# Designing a nanobody against an Imm33-like domain-containing protein

The target is an Imm33-like domain-containing protein from Gammaproteobacteria.

Target sequence: MTKEQILLCEKYSTEYYGIDFDQKVGIALQTLESEPLHALRHVDEKGTSGWFIWGGEFKDDSEFFQSLCGVHLHKYCPHILKYLALKPGYRIMIDRKGFEDIWFDNELIS

Starting nanobody, numbered sequentially along the chain: EVQLVESGGGLVQAGGSLRLSCAASGSIFSIQKMGWYRQAPGKQRVVVASINPTGRTPYSNSVKGRFTISRDNAKNTVYLQMNSLKPEDTAVYYCWLWLTPLEFYWGQGTQVTVSS

Backbone model:
Amino acid sequence: MTKEQILLCEKYSTEYYGIDFDQKVGIALQTLESEPLHALRHVDEKGTSGWFIWGGEFKDDSEFFQSLCGVHLHKYCPHILKYLALKPGYRIMIDRKGFEDIWFDNELIS
Amino acid sequence: EVQLVESGGGLVQAGGSLRLSCAASGSIFSIQKMGWYRQAPGKQRVVVASINPTGRTPYSNSVKGRFTISRDNAKNTVYLQMNSLKPEDTAVYYCWLWLTPLEFYWGQGTQVTVSS
């Protein structure tokens, strides 16, 4: 657990729910230069963290997300790392100019 | 289908005010979040403000203290009150909304031009 992740969870008054380094995220690697960056967390299951990450517009396409081990995420999307201790149900919308919006969506966990 | 109808844009002198409105209609069963982007000529689209069902209203640093986002849930309408306008605020302003989980819609945009 990182200090940044702990501080983020305290800011939003929610418990720390980290990911293991060997858990995978779904990530649309080709979109990460587009803003805003989005992420959402479904209920985690064996081998997956529940996280899905993309930039800009979502496409409902079976090839939109690629699987990436969390240990490699710092190479592709370092800006998102501090948010990844938010529990299943959280959604994130951020940019590189200080905009940050974090909210809980019950539809992700029901 | 969801339709977004934006209004309130125009030409205004620096220091002035405008109020943008955006009404959502169609299959809008549960709006999770509404907000505004803007896109200046030759620049990428950036987030201005958002509002969620709990009433939190994040703003970009460039507009904090000058712009206020609000919503009327009964009318499924979001507003952007823009005060103390600067030439840097000149852009096309786009309303957007999220339905759960991944349905995202945005409007055609309305031009705001701030002259000195």

All structures and binding outcomes here are computed predictions, and no experiment supports them.

## Step 1: p.Gln32Tyr and p.Thr100Asn

The starting nanobody is our incumbent, the best design so far. What happens with tyrosine in CDR1 and asparagine in CDR3?

Prediction: The pair has a strongly negative predicted effect. Originally, binder Gln32 only grazes target Trp103 and Asp105, and binder Thr100 grazes target Asp105 and Glu107. The mutant cannot be placed reliably on the target, so we have no new contacts to interpret and cannot blame either mutation alone.

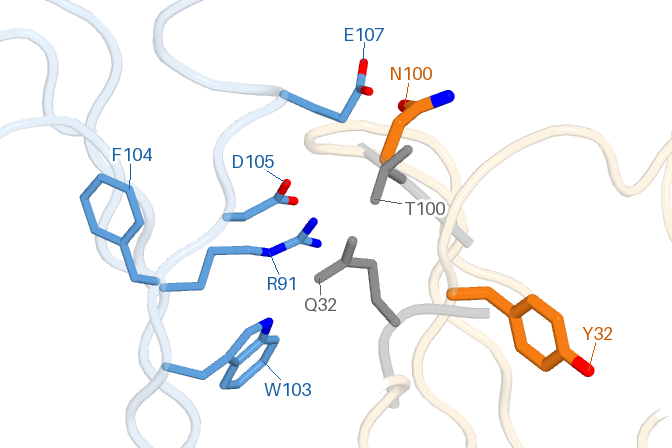
Mutations p.Gln32Tyr and p.Thr100Asn near target Trp103, Asp105 and Glu107, with old side chains gray, new ones orange and target residues blue. The close-ups each come from a single predicted structure, whose polar contacts are dashed; the discussion ignores those that don't recur across predictions.

## Step 2: p.Asn52Met and p.Thr100Tyr

What about two larger side chains, in CDR2 and CDR3?

Prediction: This design is predicted to bind far worse. Binder Asn52 starts in faint contact with target Asp101 and Trp103, and again the mutant has no dependable binding mode. Both pairs replace binder Thr100, which suggests a sensitive position, but neither isolates it.

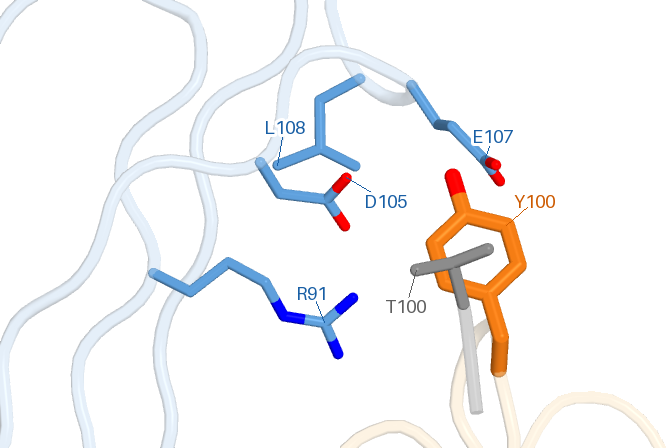
Mutation p.Thr100Tyr with target Arg91, Asp105, Glu107 and Leu108.

## Step 3: p.Pro101Ala

Does it matter if this CDR3 proline loses its ring?

Prediction: Predicted affinity is essentially unchanged, and the incumbent stays. Alanine keeps the backbone hydrogen bond to target Arg91 but gives up proline's packing against target Leu108, which seems to count for little here.

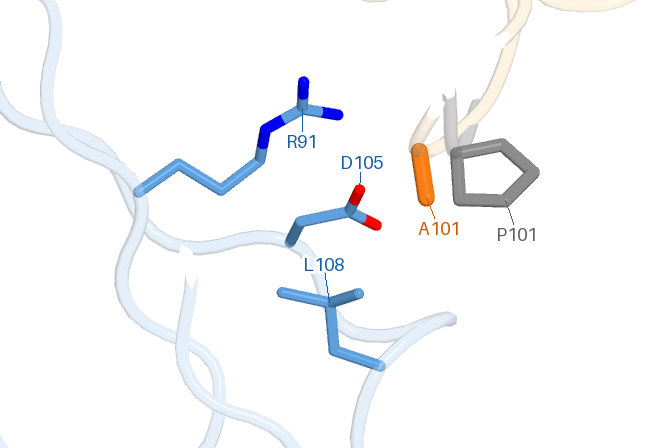
Mutation p.Pro101Ala with target Arg91, Asp105 and Leu108.

## Step 4: p.Gln32Arg and p.Lys33His

How does CDR1 respond to arginine and histidine side by side?

Prediction: Predicted affinity rises sharply, and both mutations enter the incumbent. Binder Lys33 formed a salt bridge with target Asp101; His33 makes a hydrogen bond instead and still lies against target Trp103. In the binder's CDR2, Asn52 now hydrogen-bonds to Asp101, and both it and Pro53 meet Trp103.

The shorter histidine may let CDR2 settle closer. Binder Arg32 has no persistent contact, but we cannot divide the credit between the mutations.

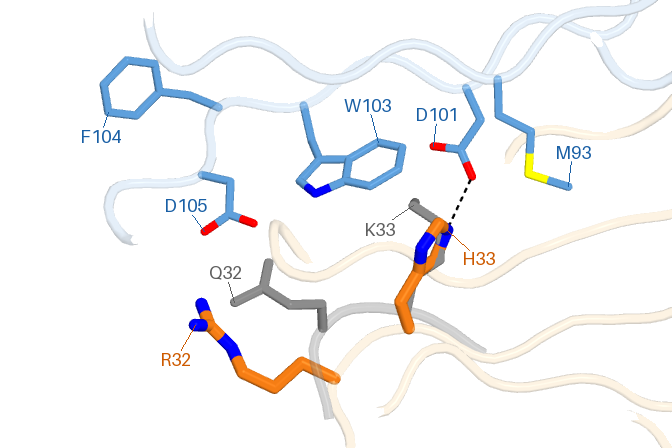
Mutations p.Gln32Arg and p.Lys33His with target Asp101, Trp103 and Asp105.

## Step 5: p.Pro58Arg

What does a long, positive side chain do in place of this CDR2 proline?

Prediction: The modelled interaction gets weaker, so proline stays. Both residues rest against target Phe99 and Asp101. Salt bridges appear from binder Arg32 to target Asp105 and from binder Arg56 to Asp101, but the contacts just gained by binder Asn52 and Pro53 disappear. Proline's rigidity may hold CDR2 in a useful shape.

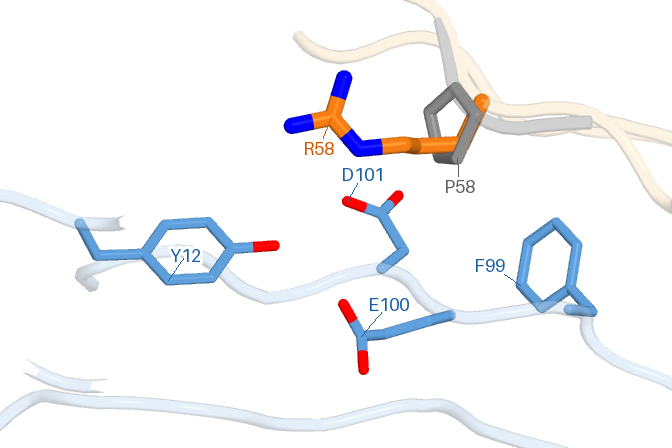
Mutation p.Pro58Arg with target Phe99, Glu100 and Asp101.

## Step 6: p.Arg56Thr

And if a CDR2 arginine becomes a short, neutral threonine?

Prediction: The predicted effect is neutral, leaving the incumbent in place. Binder Arg56 leans on target Tyr12, whereas threonine finds no lasting partner. That contact appears dispensable.

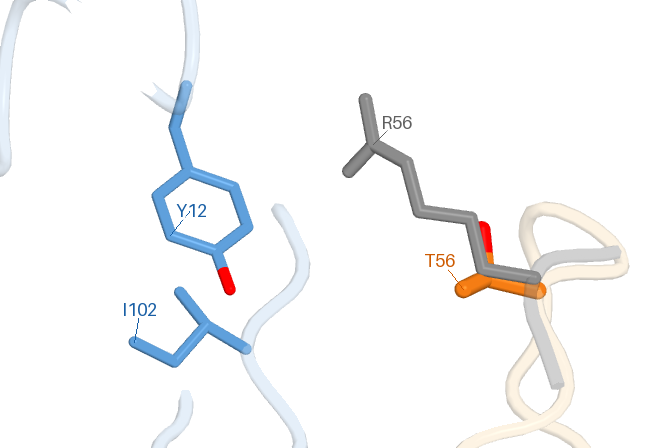
Mutation p.Arg56Thr with target Tyr12 and Ile102.

## Step 7: p.Asn52Met

How does this CDR2 methionine fare by itself?

Prediction: Predicted affinity falls, and asparagine is retained. Methionine still touches target Trp103 but cannot reproduce the hydrogen bond to target Asp101. Binder Pro53 also leaves Trp103, and binder Arg56 leaves target Tyr12. The longer, nonpolar side chain may disturb the loop's fit.

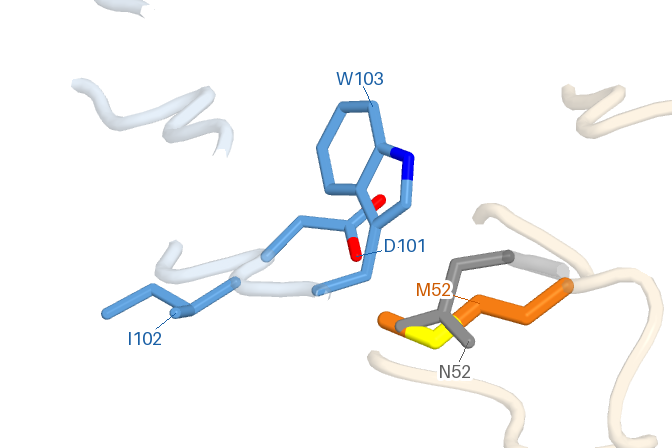
Mutation p.Asn52Met with target Asp101, Ile102 and Trp103.

## Step 8: p.Asn52Asp and p.Arg56Ser

Suppose CDR2 gains a negative charge and loses a positive one. What follows?

Prediction: The design is predicted to bind about as well as the incumbent, which stays. Binder Asp52 lacks the hydrogen bond to target Asp101 and only skims target Trp103, while binder Ser56 loses target Tyr12. Binder Pro53 leaves Trp103, and binder Pro101 gains target Glu107.

So a missing hydrogen bond probably does not explain methionine's result alone. Size may matter more at binder position 52, though the second mutation clouds the comparison.

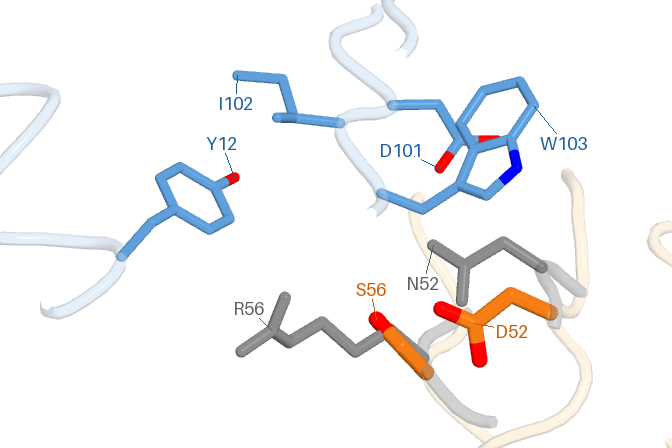
Mutations p.Asn52Asp and p.Arg56Ser with target Tyr12, Asp101 and Trp103.

## Step 9: p.Tyr59Phe

Does the hydroxyl of this CDR2 tyrosine matter?

Prediction: The modelled interaction holds level, and we keep tyrosine. Either ring just brushes target Phe99, so the hydroxyl seems to have no role in the interface.

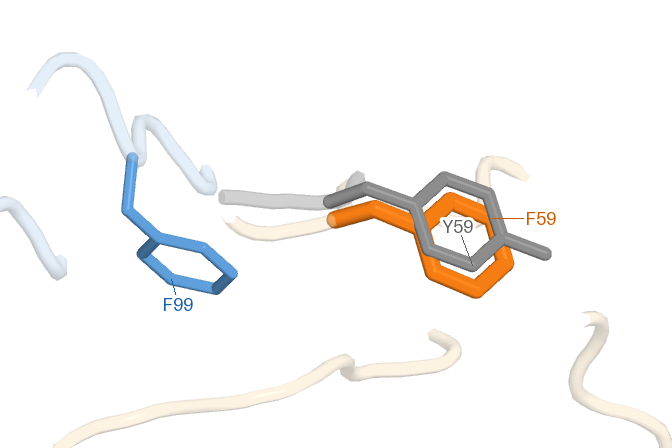
Mutation p.Tyr59Phe with target Phe99.

## Step 10: p.Pro101Ala

What does the CDR3 alanine of step 3 do in the present incumbent?

Prediction: This time the predicted effect is positive, and alanine is carried forward. It gives up proline's backbone hydrogen bond to target Arg91 and sits only loosely near target Leu40, His42, Trp54, Arg91 and Leu108. Binder Thr100 takes over the bond to Arg91, binder Trp98 reaches target Met93, and binder His33 hydrogen-bonds to target Trp103. Framework Tyr37 and Val47 lose target Met93 and Pro36, respectively.

A freer backbone may let CDR3 resettle. Since only CDR1 has changed since step 3, this mutation's value appears to depend on its background.

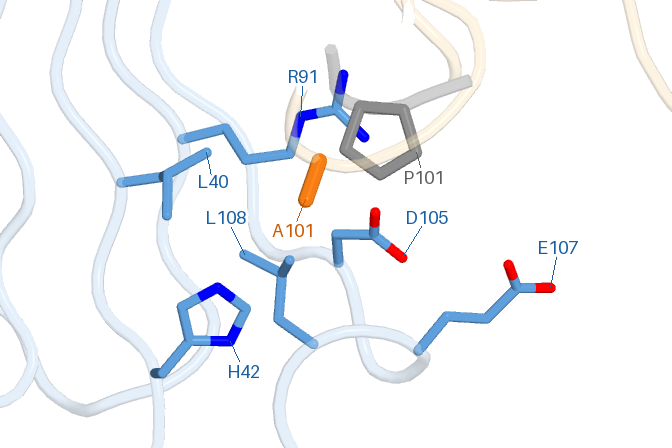
Mutation p.Pro101Ala with target Leu40, His42, Arg91 and Leu108.

## Step 11: p.Pro58Arg

Does the altered CDR3 change the answer for this CDR2 arginine?

Prediction: Predicted affinity falls steeply, so proline remains. Arginine keeps target Phe99 and Asp101 but drops proline's contact with Glu100. Binder Asn52 again loses both partners, and binder His33 loses its hydrogen bond to target Trp103. The returning salt bridge from binder Arg32 to target Asp105 apparently cannot offset the disturbance.

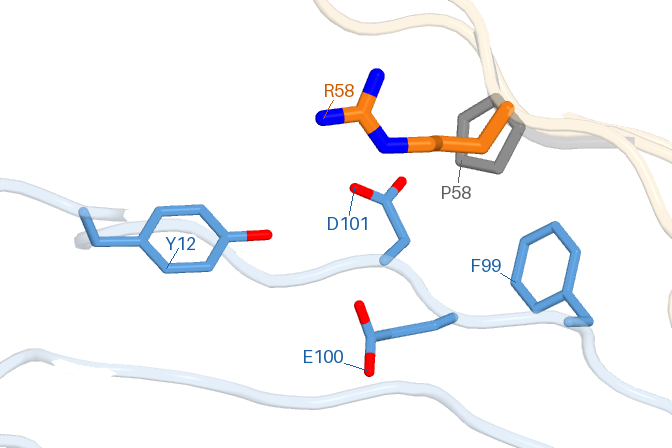
Mutation p.Pro58Arg with target Tyr12, Phe99, Glu100 and Asp101.

## Step 12: p.Phe104Leu

What if a CDR3 aromatic ring gives way to a smaller hydrophobic group?

Prediction: The mutant is predicted to bind better and becomes the incumbent. Binder Phe104 pressed against target His38, whereas leucine only lightly touches His38 and Met93. Binder Trp98 now packs against His38, and framework Tyr37 and Val47 recover their contacts, although the hydrogen bonds gained in step 10 are lost. Leucine may help by making room for its neighbours.

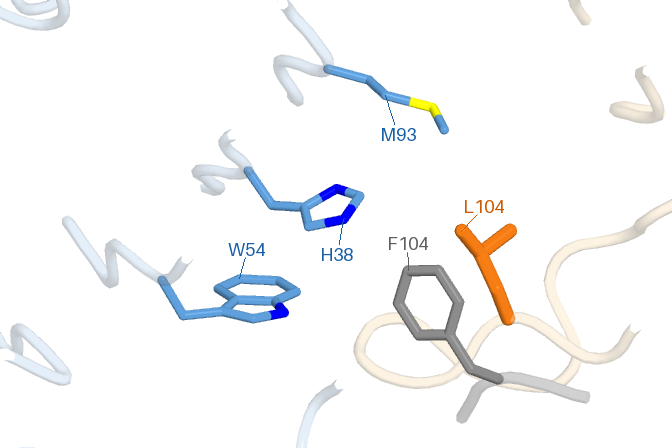
Mutation p.Phe104Leu with target His38, Trp54 and Met93.

## Step 13: p.Leu102Tyr

Now consider the opposite kind of swap in CDR3, from leucine to an aromatic residue. What do you expect?

Prediction: The modelled interaction gets stronger, and tyrosine joins the incumbent. Binder Leu102 touched target Trp54 and Phe58. Tyrosine keeps these, extends to target Leu40 and Phe65, and hydrogen-bonds to target His42. A ring with a polar tip seems well matched to a hydrophobic pocket bordered by histidine.

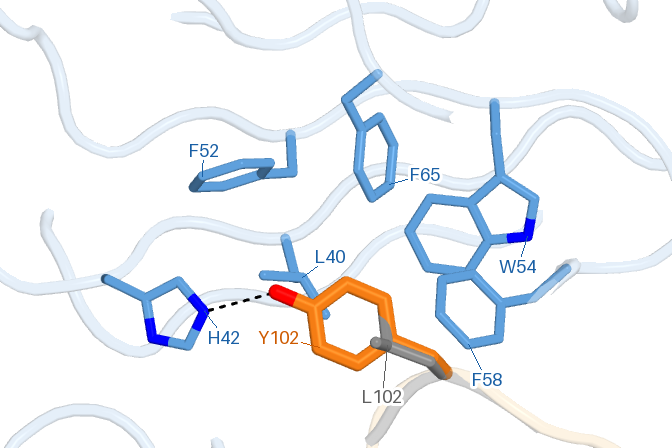
Mutation p.Leu102Tyr with target Leu40, His42, Trp54, Phe58 and Phe65.

## Step 14: p.His33Lys and p.Tyr102Arg

What comes of restoring the CDR1 lysine while putting arginine into CDR3?

Prediction: The predicted effect is heavily negative, and neither mutation is kept. Binder Lys33 restores the salt bridge to target Asp101 and stays against Trp103, but binder Pro53 loses that tryptophan. Binder Arg102 retains target His42 and Phe58 while abandoning Leu40, Trp54 and Phe65. A charge probably suits this oily pocket poorly, though either mutation could contribute.

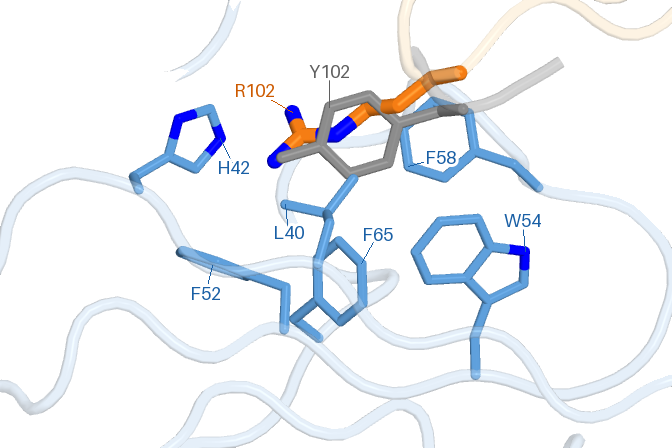
Mutation p.Tyr102Arg with target Leu40, His42, Trp54, Phe58 and Phe65.

## Step 15: p.Ser50Arg

How does a small CDR2 serine compare with arginine?

Prediction: With arginine, the design is predicted to bind much worse, so serine stays. Binder Ser50 touches target Phe99 and hydrogen-bonds to target Asp101. Arginine forms a salt bridge with Asp101 and reaches target Trp103 too. However, binder His33 loses its bond to Asp101, and binder Ser60 loses its bond to the backbone of target Lys97. The bulky newcomer probably crowds an already occupied site.

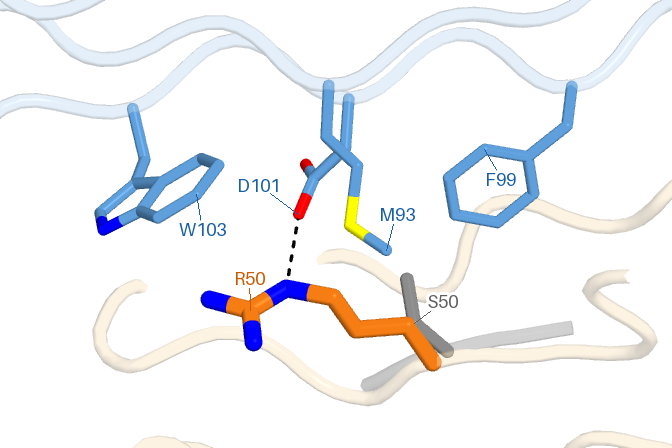
Mutation p.Ser50Arg with target Phe99, Asp101 and Trp103.

## Step 16: p.Ser50Thr

What about adding just a methyl group there?

Prediction: The modelled interaction weakens, and the incumbent stands. Threonine preserves serine's contacts and adds target Met93. Yet framework Val46 and Ser60 lose target Lys97, and framework Asn61 exchanges its backbone-to-backbone bond with Lys97 for a different hydrogen bond. Even a little extra bulk may shift the binder.

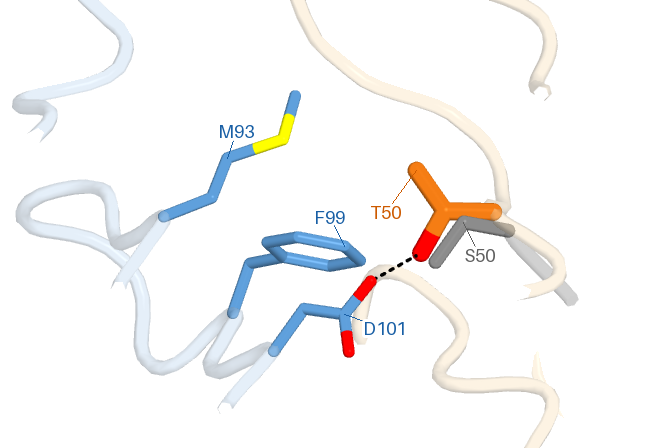
Mutation p.Ser50Thr with target Met93, Phe99 and Asp101.

## Step 17: p.His33Gly

What happens if this CDR1 side chain is removed altogether?

Prediction: Predicted affinity drops, so histidine is kept. Glycine cannot supply the hydrogen bond to target Asp101 or the packing against target Trp103, and binder Val46 and Ser60 also lose target Lys97. This single mutation supports a contribution from histidine itself.

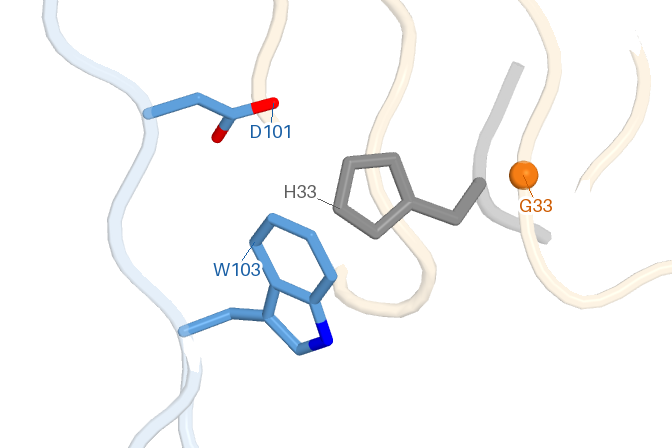
Mutation p.His33Gly with target Asp101 and Trp103.

## Step 18: p.Ala101Leu

Does enlarging the CDR3 alanine make a difference?

Prediction: There is no clear predicted effect, and alanine stays. In the incumbent, the backbone of binder Ala101 hydrogen-bonds to target Arg91. Leucine keeps this bond and adds packing against target Glu107 and Leu108 without evident benefit, suggesting that side-chain size matters little here.

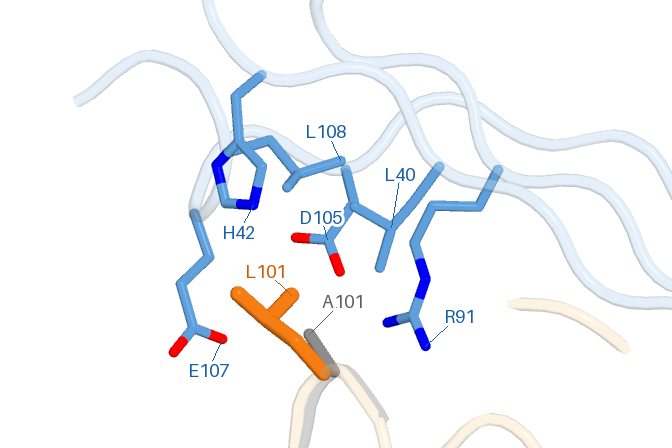
Mutation p.Ala101Leu with target Arg91, Glu107 and Leu108.

## Step 19: p.Tyr102Trp

How does a larger aromatic side chain compare with the CDR3 tyrosine?

Prediction: The modelled interaction becomes far weaker, and tyrosine is retained. Tryptophan keeps the hydrophobic contacts and adds target Phe52, but loses the hydrogen bond to target His42. Binder Trp98 also leaves target Trp103, and binder Val46 and Ser60 leave target Lys97. The pocket seems to favor tyrosine's combination of size and hydroxyl.

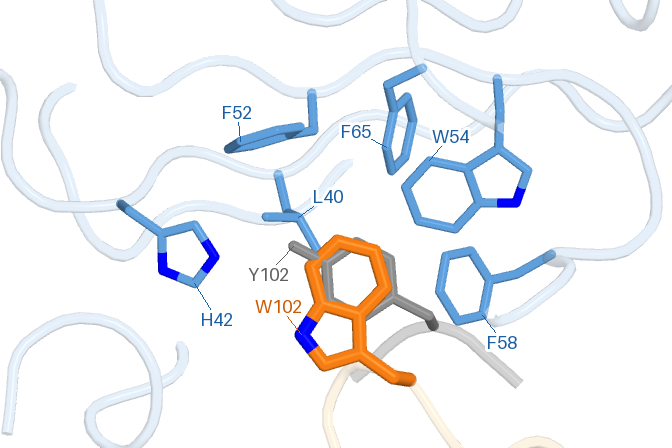
Mutation p.Tyr102Trp with target Leu40, His42, Phe52, Trp54, Phe58 and Phe65.

## The final design

The best design is the incumbent from step 13, carrying p.Gln32Arg, p.Lys33His, p.Pro101Ala, p.Leu102Tyr and p.Phe104Leu. It is predicted to bind far better than the start, with a confidently modelled interface.

Final sequence: EVQLVESGGGLVQAGGSLRLSCAASGSIFSIRHMGWYRQAPGKQRVVVASINPTGRTPYSNSVKGRFTISRDNAKNTVYLQMNSLKPEDTAVYYCWLWLTAYELYWGQGTQVTVSS

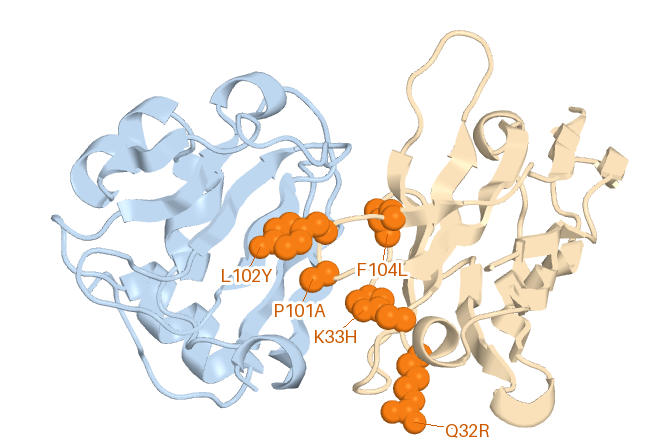
The final complex, with the target pale blue, the binder pale orange and side chains that differ from the start as orange spheres.

## What does this target want from a binder?

Around target Phe99, Asp101 and Trp103, the predictions favor compact polar side chains: binder His33, Ser50 and Asn52 all hydrogen-bond to Asp101, supported by the packing of binder Pro53 and Pro58. Nearby framework Val46, Ser60 and Asn61 hold target Lys97, and several designs with lower predicted affinity loosen that grip.

In CDR3, the predictions favor tyrosine at binder position 102, against target Leu40, Trp54, Phe58 and Phe65 and bonded to His42. They also favor leucine over phenylalanine at binder position 104, with binder Trp98 against target His38, and alanine or leucine at binder position 101, whose backbone bonds to target Arg91. Binder positions 56 and 59 tolerate the changes tried.

The predictions argue against extra bulk at binder position 50, glycine at 33, methionine at 52, arginine at 58 and tryptophan at 102, and suggest caution in replacing binder Thr100. Here, an added salt bridge or extra packing is seldom worth disturbing the neighbouring contacts.